# Shaping a nanobody against a Listeria phage regulator

The target is prophage P1 protein 11, a phage transcription regulator from Listeria, or possibly one domain of it: MNDHELIFERLYFLLRERNLTMNRLATLSGLRQSTLSSLEARPTGVPKADTIRLICQALEISVHEFLDFPPYNEVER

The starting binder is a 124-residue nanobody: EVQLVESGGGLVQPGGSLRLSCAASGRITGILEMGWYRQAPGKGRELVAGIGPATGLKGYADSVKGRFTISRDNAKNTLYLQMNSLRPEDTAVYYCAFRRFGQFSDDPDDYLYWGQGTLVTVSS

The two are predicted to dock like this:
């Protein structure tokens, strides 16, 4: 499992709950559509913290809530 | 080519249980979500349950929470839907569907692989 898959799977579930497309999310976040599409298309693409913050603002959740799933919400031994 | 084949549908009495299976054949890479959808007569297709293959995160429609459980077996490339406490309103054709990465569309249902469906009838 890698961070690209983890982050985009989480993002996709949140979009589905809100009936949003990735294009609509980019608009609401003030991001270029190409920014999100390029990150999703790259197997190693992971948004930077400022991108995550803007996405979360558009989704009306905290960054903490966005990352509240394993492995991000735990410390591995 | 990815092919999805559902099985396990049938006729069951209210309160009964069924377990649906979805066998995937072919190369399956770049999958964002594996899910079960259903379509009742005269109605649109609705998401019933989904699971993220990397995260294991599960989501359910409100109408099935607590009664249905989605799961998968990575070794057999199989997706399951355990349906308990079935009601007549659960009567529908059930489809498994996989959604890929790298697809942009204003229609979130684009870029899904679909099975042929399996009929579930809950007798009234």
């Amino acid at each position: 499992m890698n961070d690209h898959e983890l982050i985009f799977e989480r993002l996709y579930f949140l979009l589905r709950e809100r009936n949003l497309t990735m294009n609509r999310l980019a608009t609401l976040s003030g991001l270029r559509q190409s920014t999100l599409s390029s990150l999703e298309a790259r197997p190693t693409g992971v948004p930077k913290a400022d991108t995550i913050r803007l996405i979360c603002q558009a989704l009306e959740i905290s960054v903490h809530e966005f990352l509240d799933f394993p492995p991000y919400n735990e410390v591995e031994r | 080519e990815v092919q999805l084949v559902e099985s396990g549908g049938g006729l069951v009495q209210p309160g009964g249980s069924l377990r649906l299976s979805c066998a995937a054949s072919g190369r399956i890479t770049g999958i964002l979500e594996m899910g079960w959808y259903r379509q009742a007569p005269g109605k649109g297709r609705e998401l019933v349950a989904g699971i993220g293959p990397a995260t294991g995160l599960k989501g359910y429609a409100d109408s099935v929470k607590g009664r249905f459980t989605i799961s998968r077996d990575n070794a057999k490339n199989t997706l399951y839907l355990q349906m308990n406490s079935l009601r007549p309103e659960d009567t529908a054709v059930y489809y498994c569907a996989f959604r890929r990465f790298g697809q942009f569309s204003d229609d979130p249902d684009d870029y899904l692989y679909w099975g042929q469906g399996t009929l579930v009838t809950v007798s009234s």

The site is mostly helical. It mixes charged target residues, including E5, E9, R10, R16 and E40, with hydrophobic and aromatic ones, including Y12, F13, M22, L36 and F69. Every structure and outcome here is a computer prediction, and none comes from an experiment.

Numbering is sequential along each chain rather than by an antibody scheme. Each design makes substitutions in the binding loops (CDRs) of the best design so far and is compared with it. The starting nanobody has no reliable placement on the target, so what its residues touch is unknown.

## Around CDR2

Q: What happens with A to L at position 54, T to G at position 55 and L to Q at position 57?

A: Predicted affinity falls. The placement stays uncertain, so no contact explains the loss.

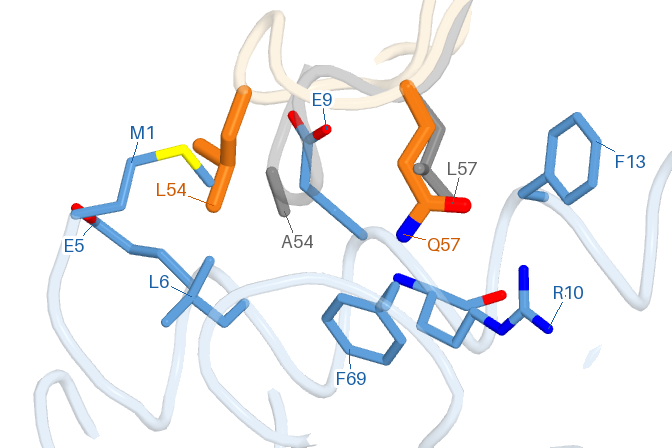
A to L at position 54 and L to Q at position 57, with old side chains gray (overlaid on the new pose), new ones orange, and target residues including E9 and F13 blue. The close-ups each come from a single predicted structure, whose polar contacts are dashed; the text goes by what most predictions agree on, which may be fewer bonds.

Q: What about I to Q at position 51 with G to A at position 52?

A: Predicted affinity is essentially unchanged, and the pose remains unsettled. Neither substitution is kept.

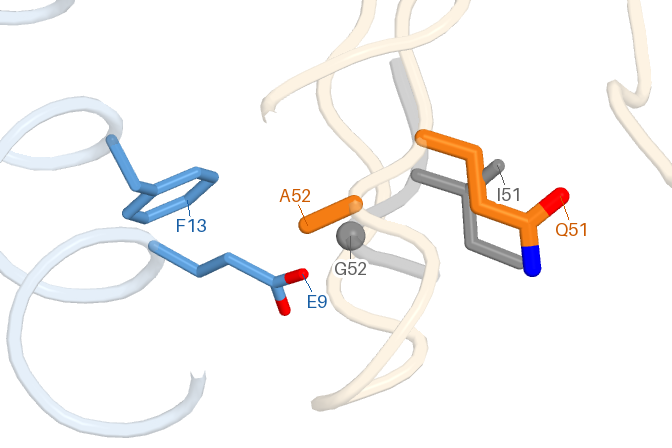
I to Q at position 51 and G to A at position 52, with target E9 and F13.

Q: How does G to S at position 52 fare with D to G at position 109, in CDR3?

A: The pair lowers predicted affinity, with no dependable interface to show why.

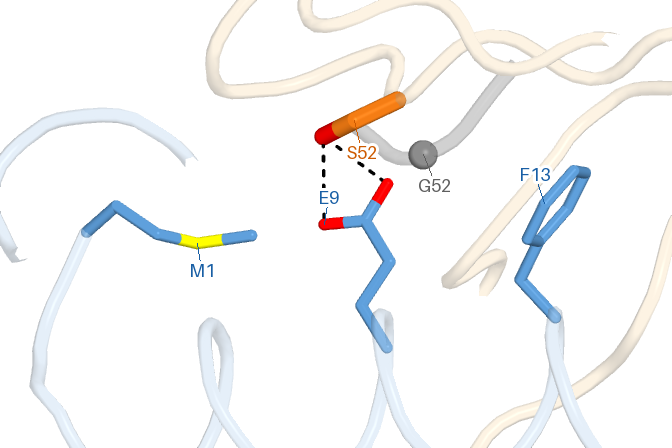
G to S at position 52, with target M1, E9 and F13.

Q: What follows from G to S at position 50, P to E at position 53 and D to N at position 109?

A: Predicted affinity drops. Losing proline may loosen CDR2, but that is a guess without a trustworthy pose.

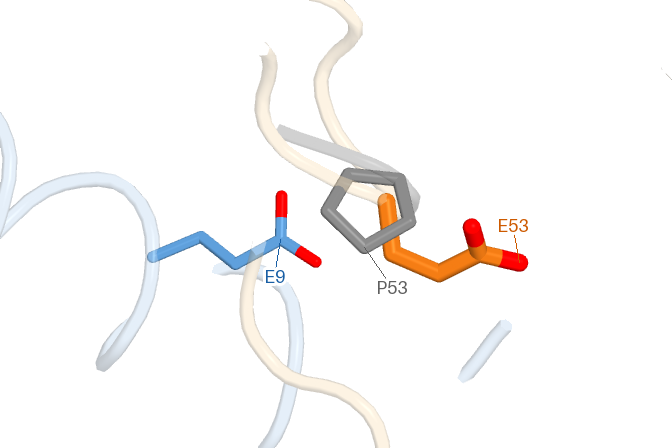
P to E at position 53, with target E9.

## CDR3 and its neighbouring loops

Q: What do L to M at position 57, R to Y at position 99 and S to Q at position 105 do?

A: Together they reduce predicted affinity, and their separate effects are unknown.

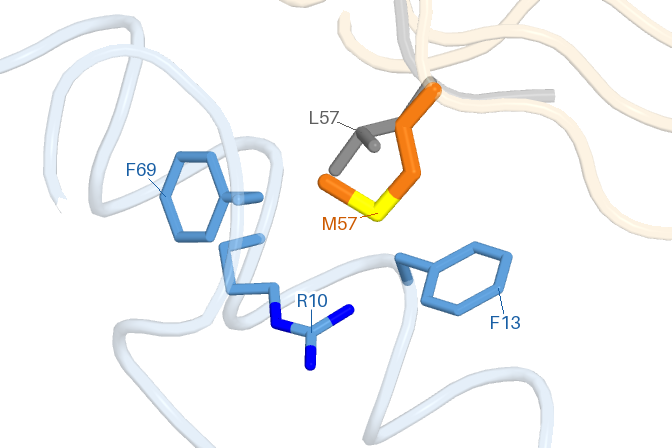
L to M at position 57, with target R10, F13 and F69.

Q: And R to P at position 99 alone?

A: Predicted affinity falls. Proline removes a charge and restricts the backbone, and either could matter at the base of CDR3.

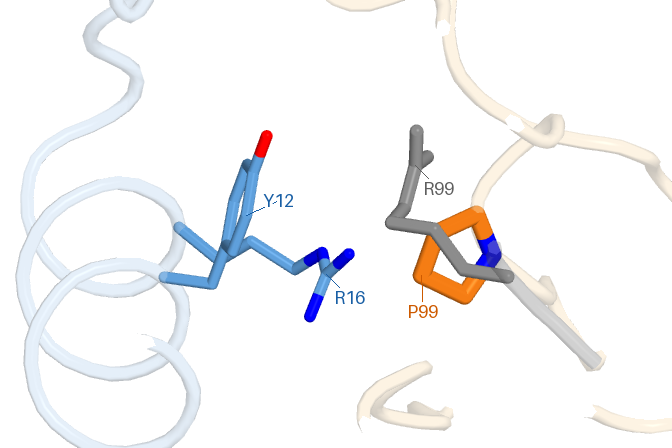
R to P at position 99, with target Y12 and R16.

Q: How does P to Y at position 53 do?

A: This design loses predicted affinity. Adding an aromatic ring here leaves the placement unresolved.

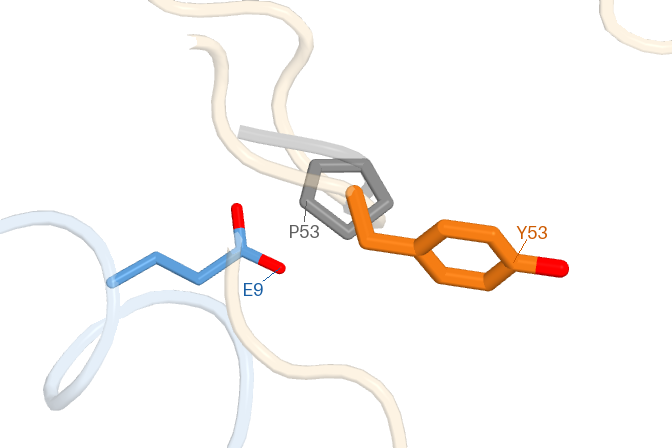
P to Y at position 53, with target E9.

Q: What about P to S at position 53, D to T at position 106 and P to E at position 108?

A: Predicted affinity declines. Removing both prolines might make the loops more mobile, though no reliable structure confirms it.

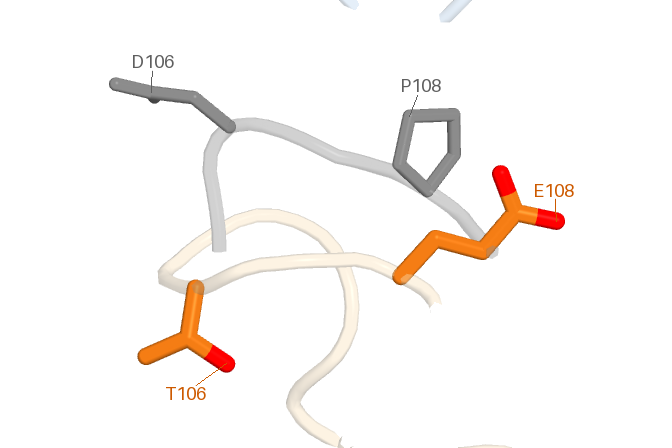
D to T at position 106 and P to E at position 108, overlaid on the new pose, with no target residue nearby.

Q: What comes of G to K at position 52, D to Q at position 106 and D to G at position 107?

A: The result is lower predicted affinity. A more positive binder still finds no definite pose, despite the site's glutamates.

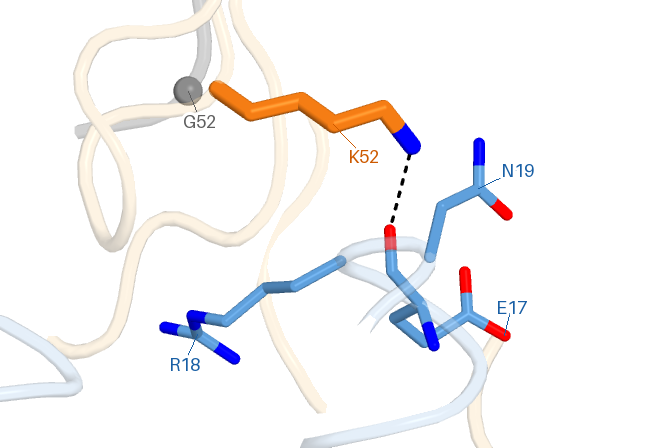
G to K at position 52, overlaid on the new pose, with target E17, R18 and N19.

Q: How does L to Y at position 32, in CDR1, fare with A to T at position 54 and L to V at position 57?

A: Predicted affinity goes down, and the contacts are too uncertain to interpret.

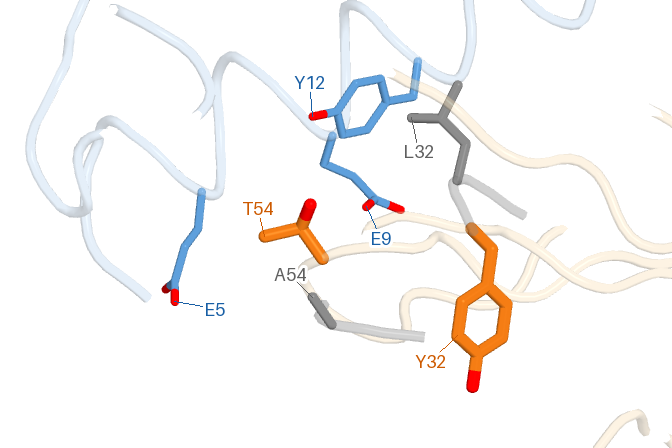
L to Y at position 32 and A to T at position 54, overlaid on the new pose, with target E5, E9 and Y12.

## Along CDR2 and CDR3

Q: What happens with T to R at position 55 and R to S at position 99?

A: Moving a positive charge between the loops this way lowers predicted affinity, for no evident structural reason.

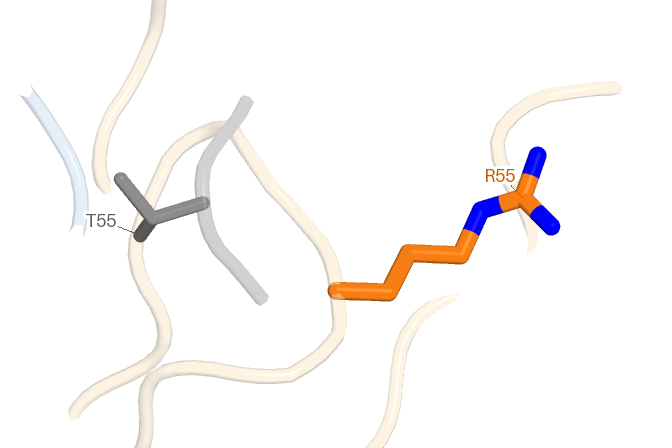
T to R at position 55, overlaid on the new pose, with no target residue nearby.

Q: What about G to K at position 52, G to D at position 102 and P to G at position 108?

A: Predicted affinity falls, again without a settled pose. The starting nanobody remains the best design so far.

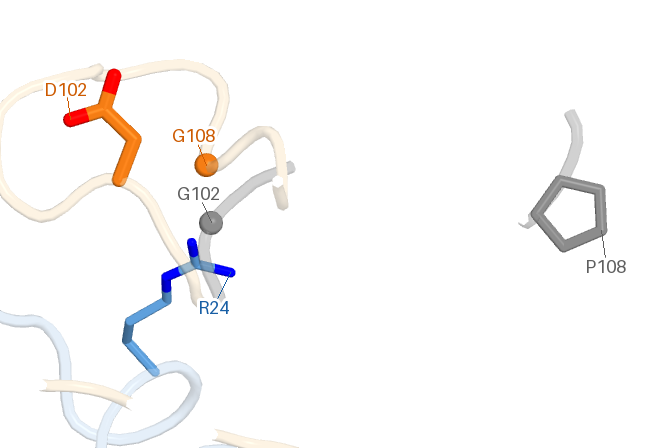
G to D at position 102 and P to G at position 108, overlaid on the new pose, with target R24.

Q: How does G to Q at position 59 do?

A: Predicted affinity rises, making this the best design so far. The nanobody now has a well-defined pose, in which its Q59 hydrogen bonds to the backbone of target F13 and rests against target F13 and R16. Glutamine probably supplies an anchor that glycine, lacking a side chain, cannot.

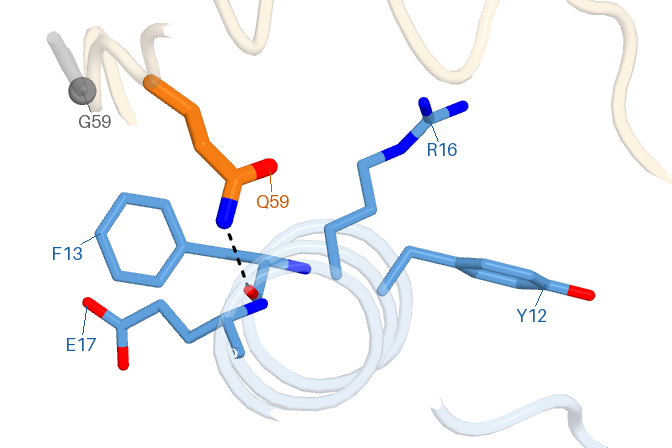
G to Q at position 59, with target Y12, F13, R16 and E17.

Q: What do G to F at position 52 and T to S at position 55 do? Binder G52 only grazes target E9. Binder T55 lies against target L6, E9 and F69, and hydrogen bonds to that glutamate through backbone and side chain.

A: They raise predicted affinity, and both are carried forward. Binder F52 sits against target E9, Y12 and F13, while S55 keeps the hydrogen bonds and the contact with target F69. Binder L32 also gains contact with target E9 as binder P53 loses it. The new ring plausibly fills space beside the target's aromatic residues, although its effect is not isolated from the serine's.

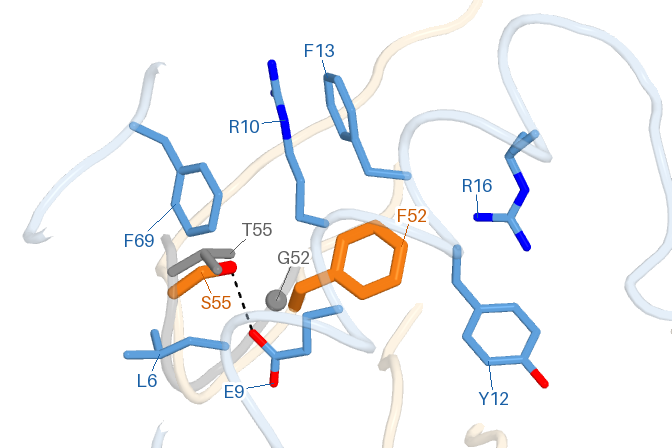
G to F at position 52 and T to S at position 55, with target residues including E9, Y12, F13 and F69.

## The middle of CDR3 and the wider interface

Q: What comes of F to R at position 101, Q to G at position 103 and P to L at position 108? Binder F101 contacts target E5, F8 and E40. Binder Q103 brushes target Y12 and E40, and binder P108 has no lasting partner on the target.

A: Predicted affinity climbs, and all three are kept. Binder R101 lies against target E5 and forms a salt bridge with target E9. Binder G103 only skims target E40, and binder L108 makes no consistent contact. Pairing arginine with an acidic patch is a likely explanation, but the other substitutions may contribute by reshaping the loop.

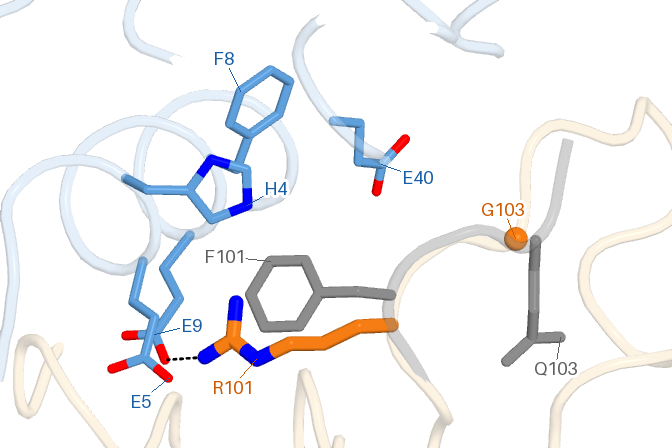
F to R at position 101 and Q to G at position 103, with target residues including E5, E9 and E40.

Q: What about P to V at position 53 with Q to D at position 59? Binder P53 hardly reaches target E9, while Q59 contacts target F13 and R16 and hydrogen bonds to the former's backbone.

A: Predicted affinity falls sharply, so neither is kept. Binder V53 gains a backbone hydrogen bond to target E9. Binder D59 still touches target F13 and forms a salt bridge with target R16, but loses the hydrogen bond to the target backbone. Packing also disappears between binder S55 and target F69, and between binder L57 and target R10. The new charge pair apparently cannot offset a poorer fit across CDR2, which either substitution could cause.

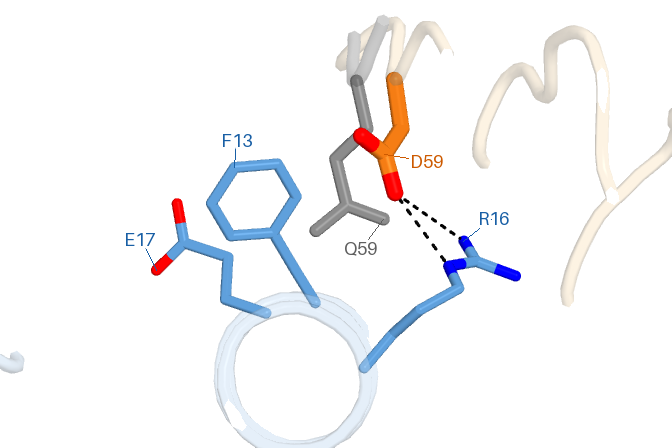
Q to D at position 59, with target F13, R16 and E17.

Q: What happens with F to E at position 52 and F to M at position 104? Binder F52 rests on target E9, Y12 and F13, and binder F104 on target M22, L36 and S37.

A: There is a large fall in predicted affinity, and both phenylalanines stay. This design has no reliable pose. Glutamate may be repelled by target E9, and methionine may fit less well than a flat ring, but the effects cannot be separated.

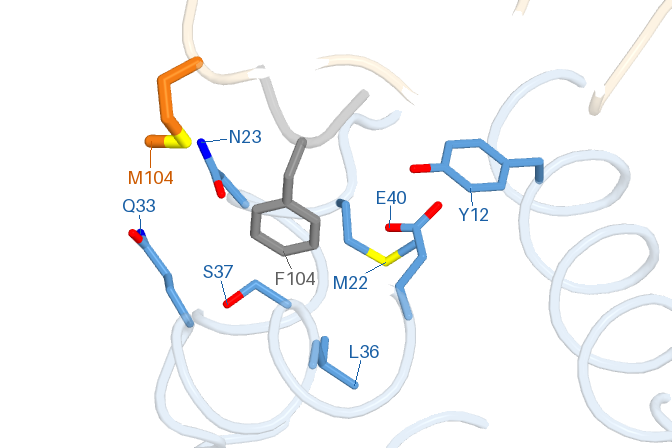
F to M at position 104, overlaid on the earlier pose, with target residues including M22, L36 and S37.

Q: What do G to N at position 30, S to G at position 105 and L to A at position 112 do? Binder S105 lightly touches target T21 and N23, and the other two make no sustained target contact.

A: Predicted affinity rises, and all three are kept. Binder G105 grazes target M22, while binder N30 and A112 still lack stable target contacts. Binder R101 now also packs against target E9, and binder D106 loses a hydrogen bond to target T21. Glycine may let CDR3 settle differently, but the contacts do not clearly explain the gain.

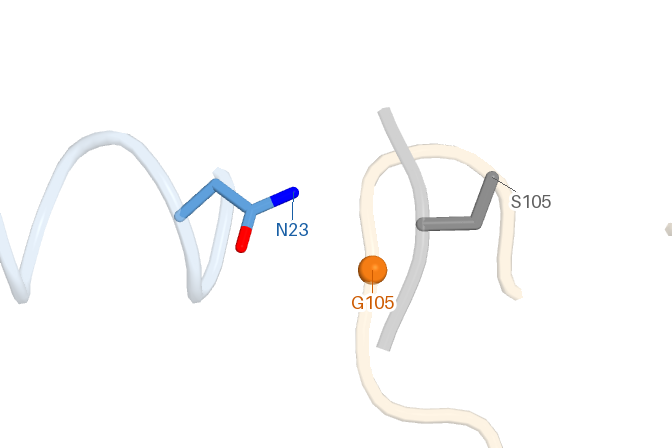
S to G at position 105, with target N23.

## The whole interface

That last design is the best overall, with predicted affinity far above the start and a confidently modelled interface: EVQLVESGGGLVQPGGSLRLSCAASGRITNILEMGWYRQAPGKGRELVAGIFPASGLKQYADSVKGRFTISRDNAKNTLYLQMNSLRPEDTAVYYCAFRRRGGFGDDLDDYAYWGQGTLVTVSS

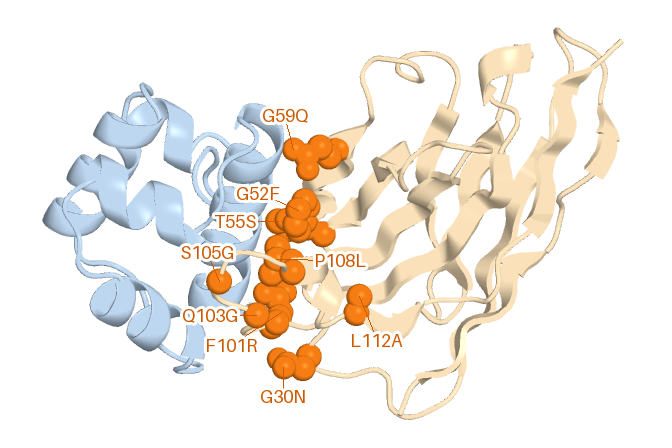
The final complex, with the target pale blue, the binder pale orange and side chains that differ from the start as orange spheres.

The predictions favor a CDR2 fitted closely to the target helix carrying E9, Y12, F13 and R16. Glutamine at binder position 59, hydrogen bonding to the target backbone, is the only gain shown in isolation. Alongside it, the favored design has an aromatic ring at position 52, a small hydroxyl side chain at 55 for target E9, and leucine at 57 against target R10, F13 and F69.

In CDR3, the predictions favor arginine at position 101, which ends up salt-bridged to target E5 and E9, and phenylalanine at 104 against the patch around target M22 and L36. Unchanged binder residues complete the interface: L32 touches target E9 and Y12, while binder E33, Y37 and L47 meet target R16 with a salt bridge, a hydrogen bond and packing, respectively.

The predictions disfavor designs with an acid at position 52 or 59, even when it adds a salt bridge, though each acid comes with another substitution. They also favor leaving binder P53 and R99 alone. Every design replacing either loses predicted affinity, even though R99 finishes near the like charge of target R16.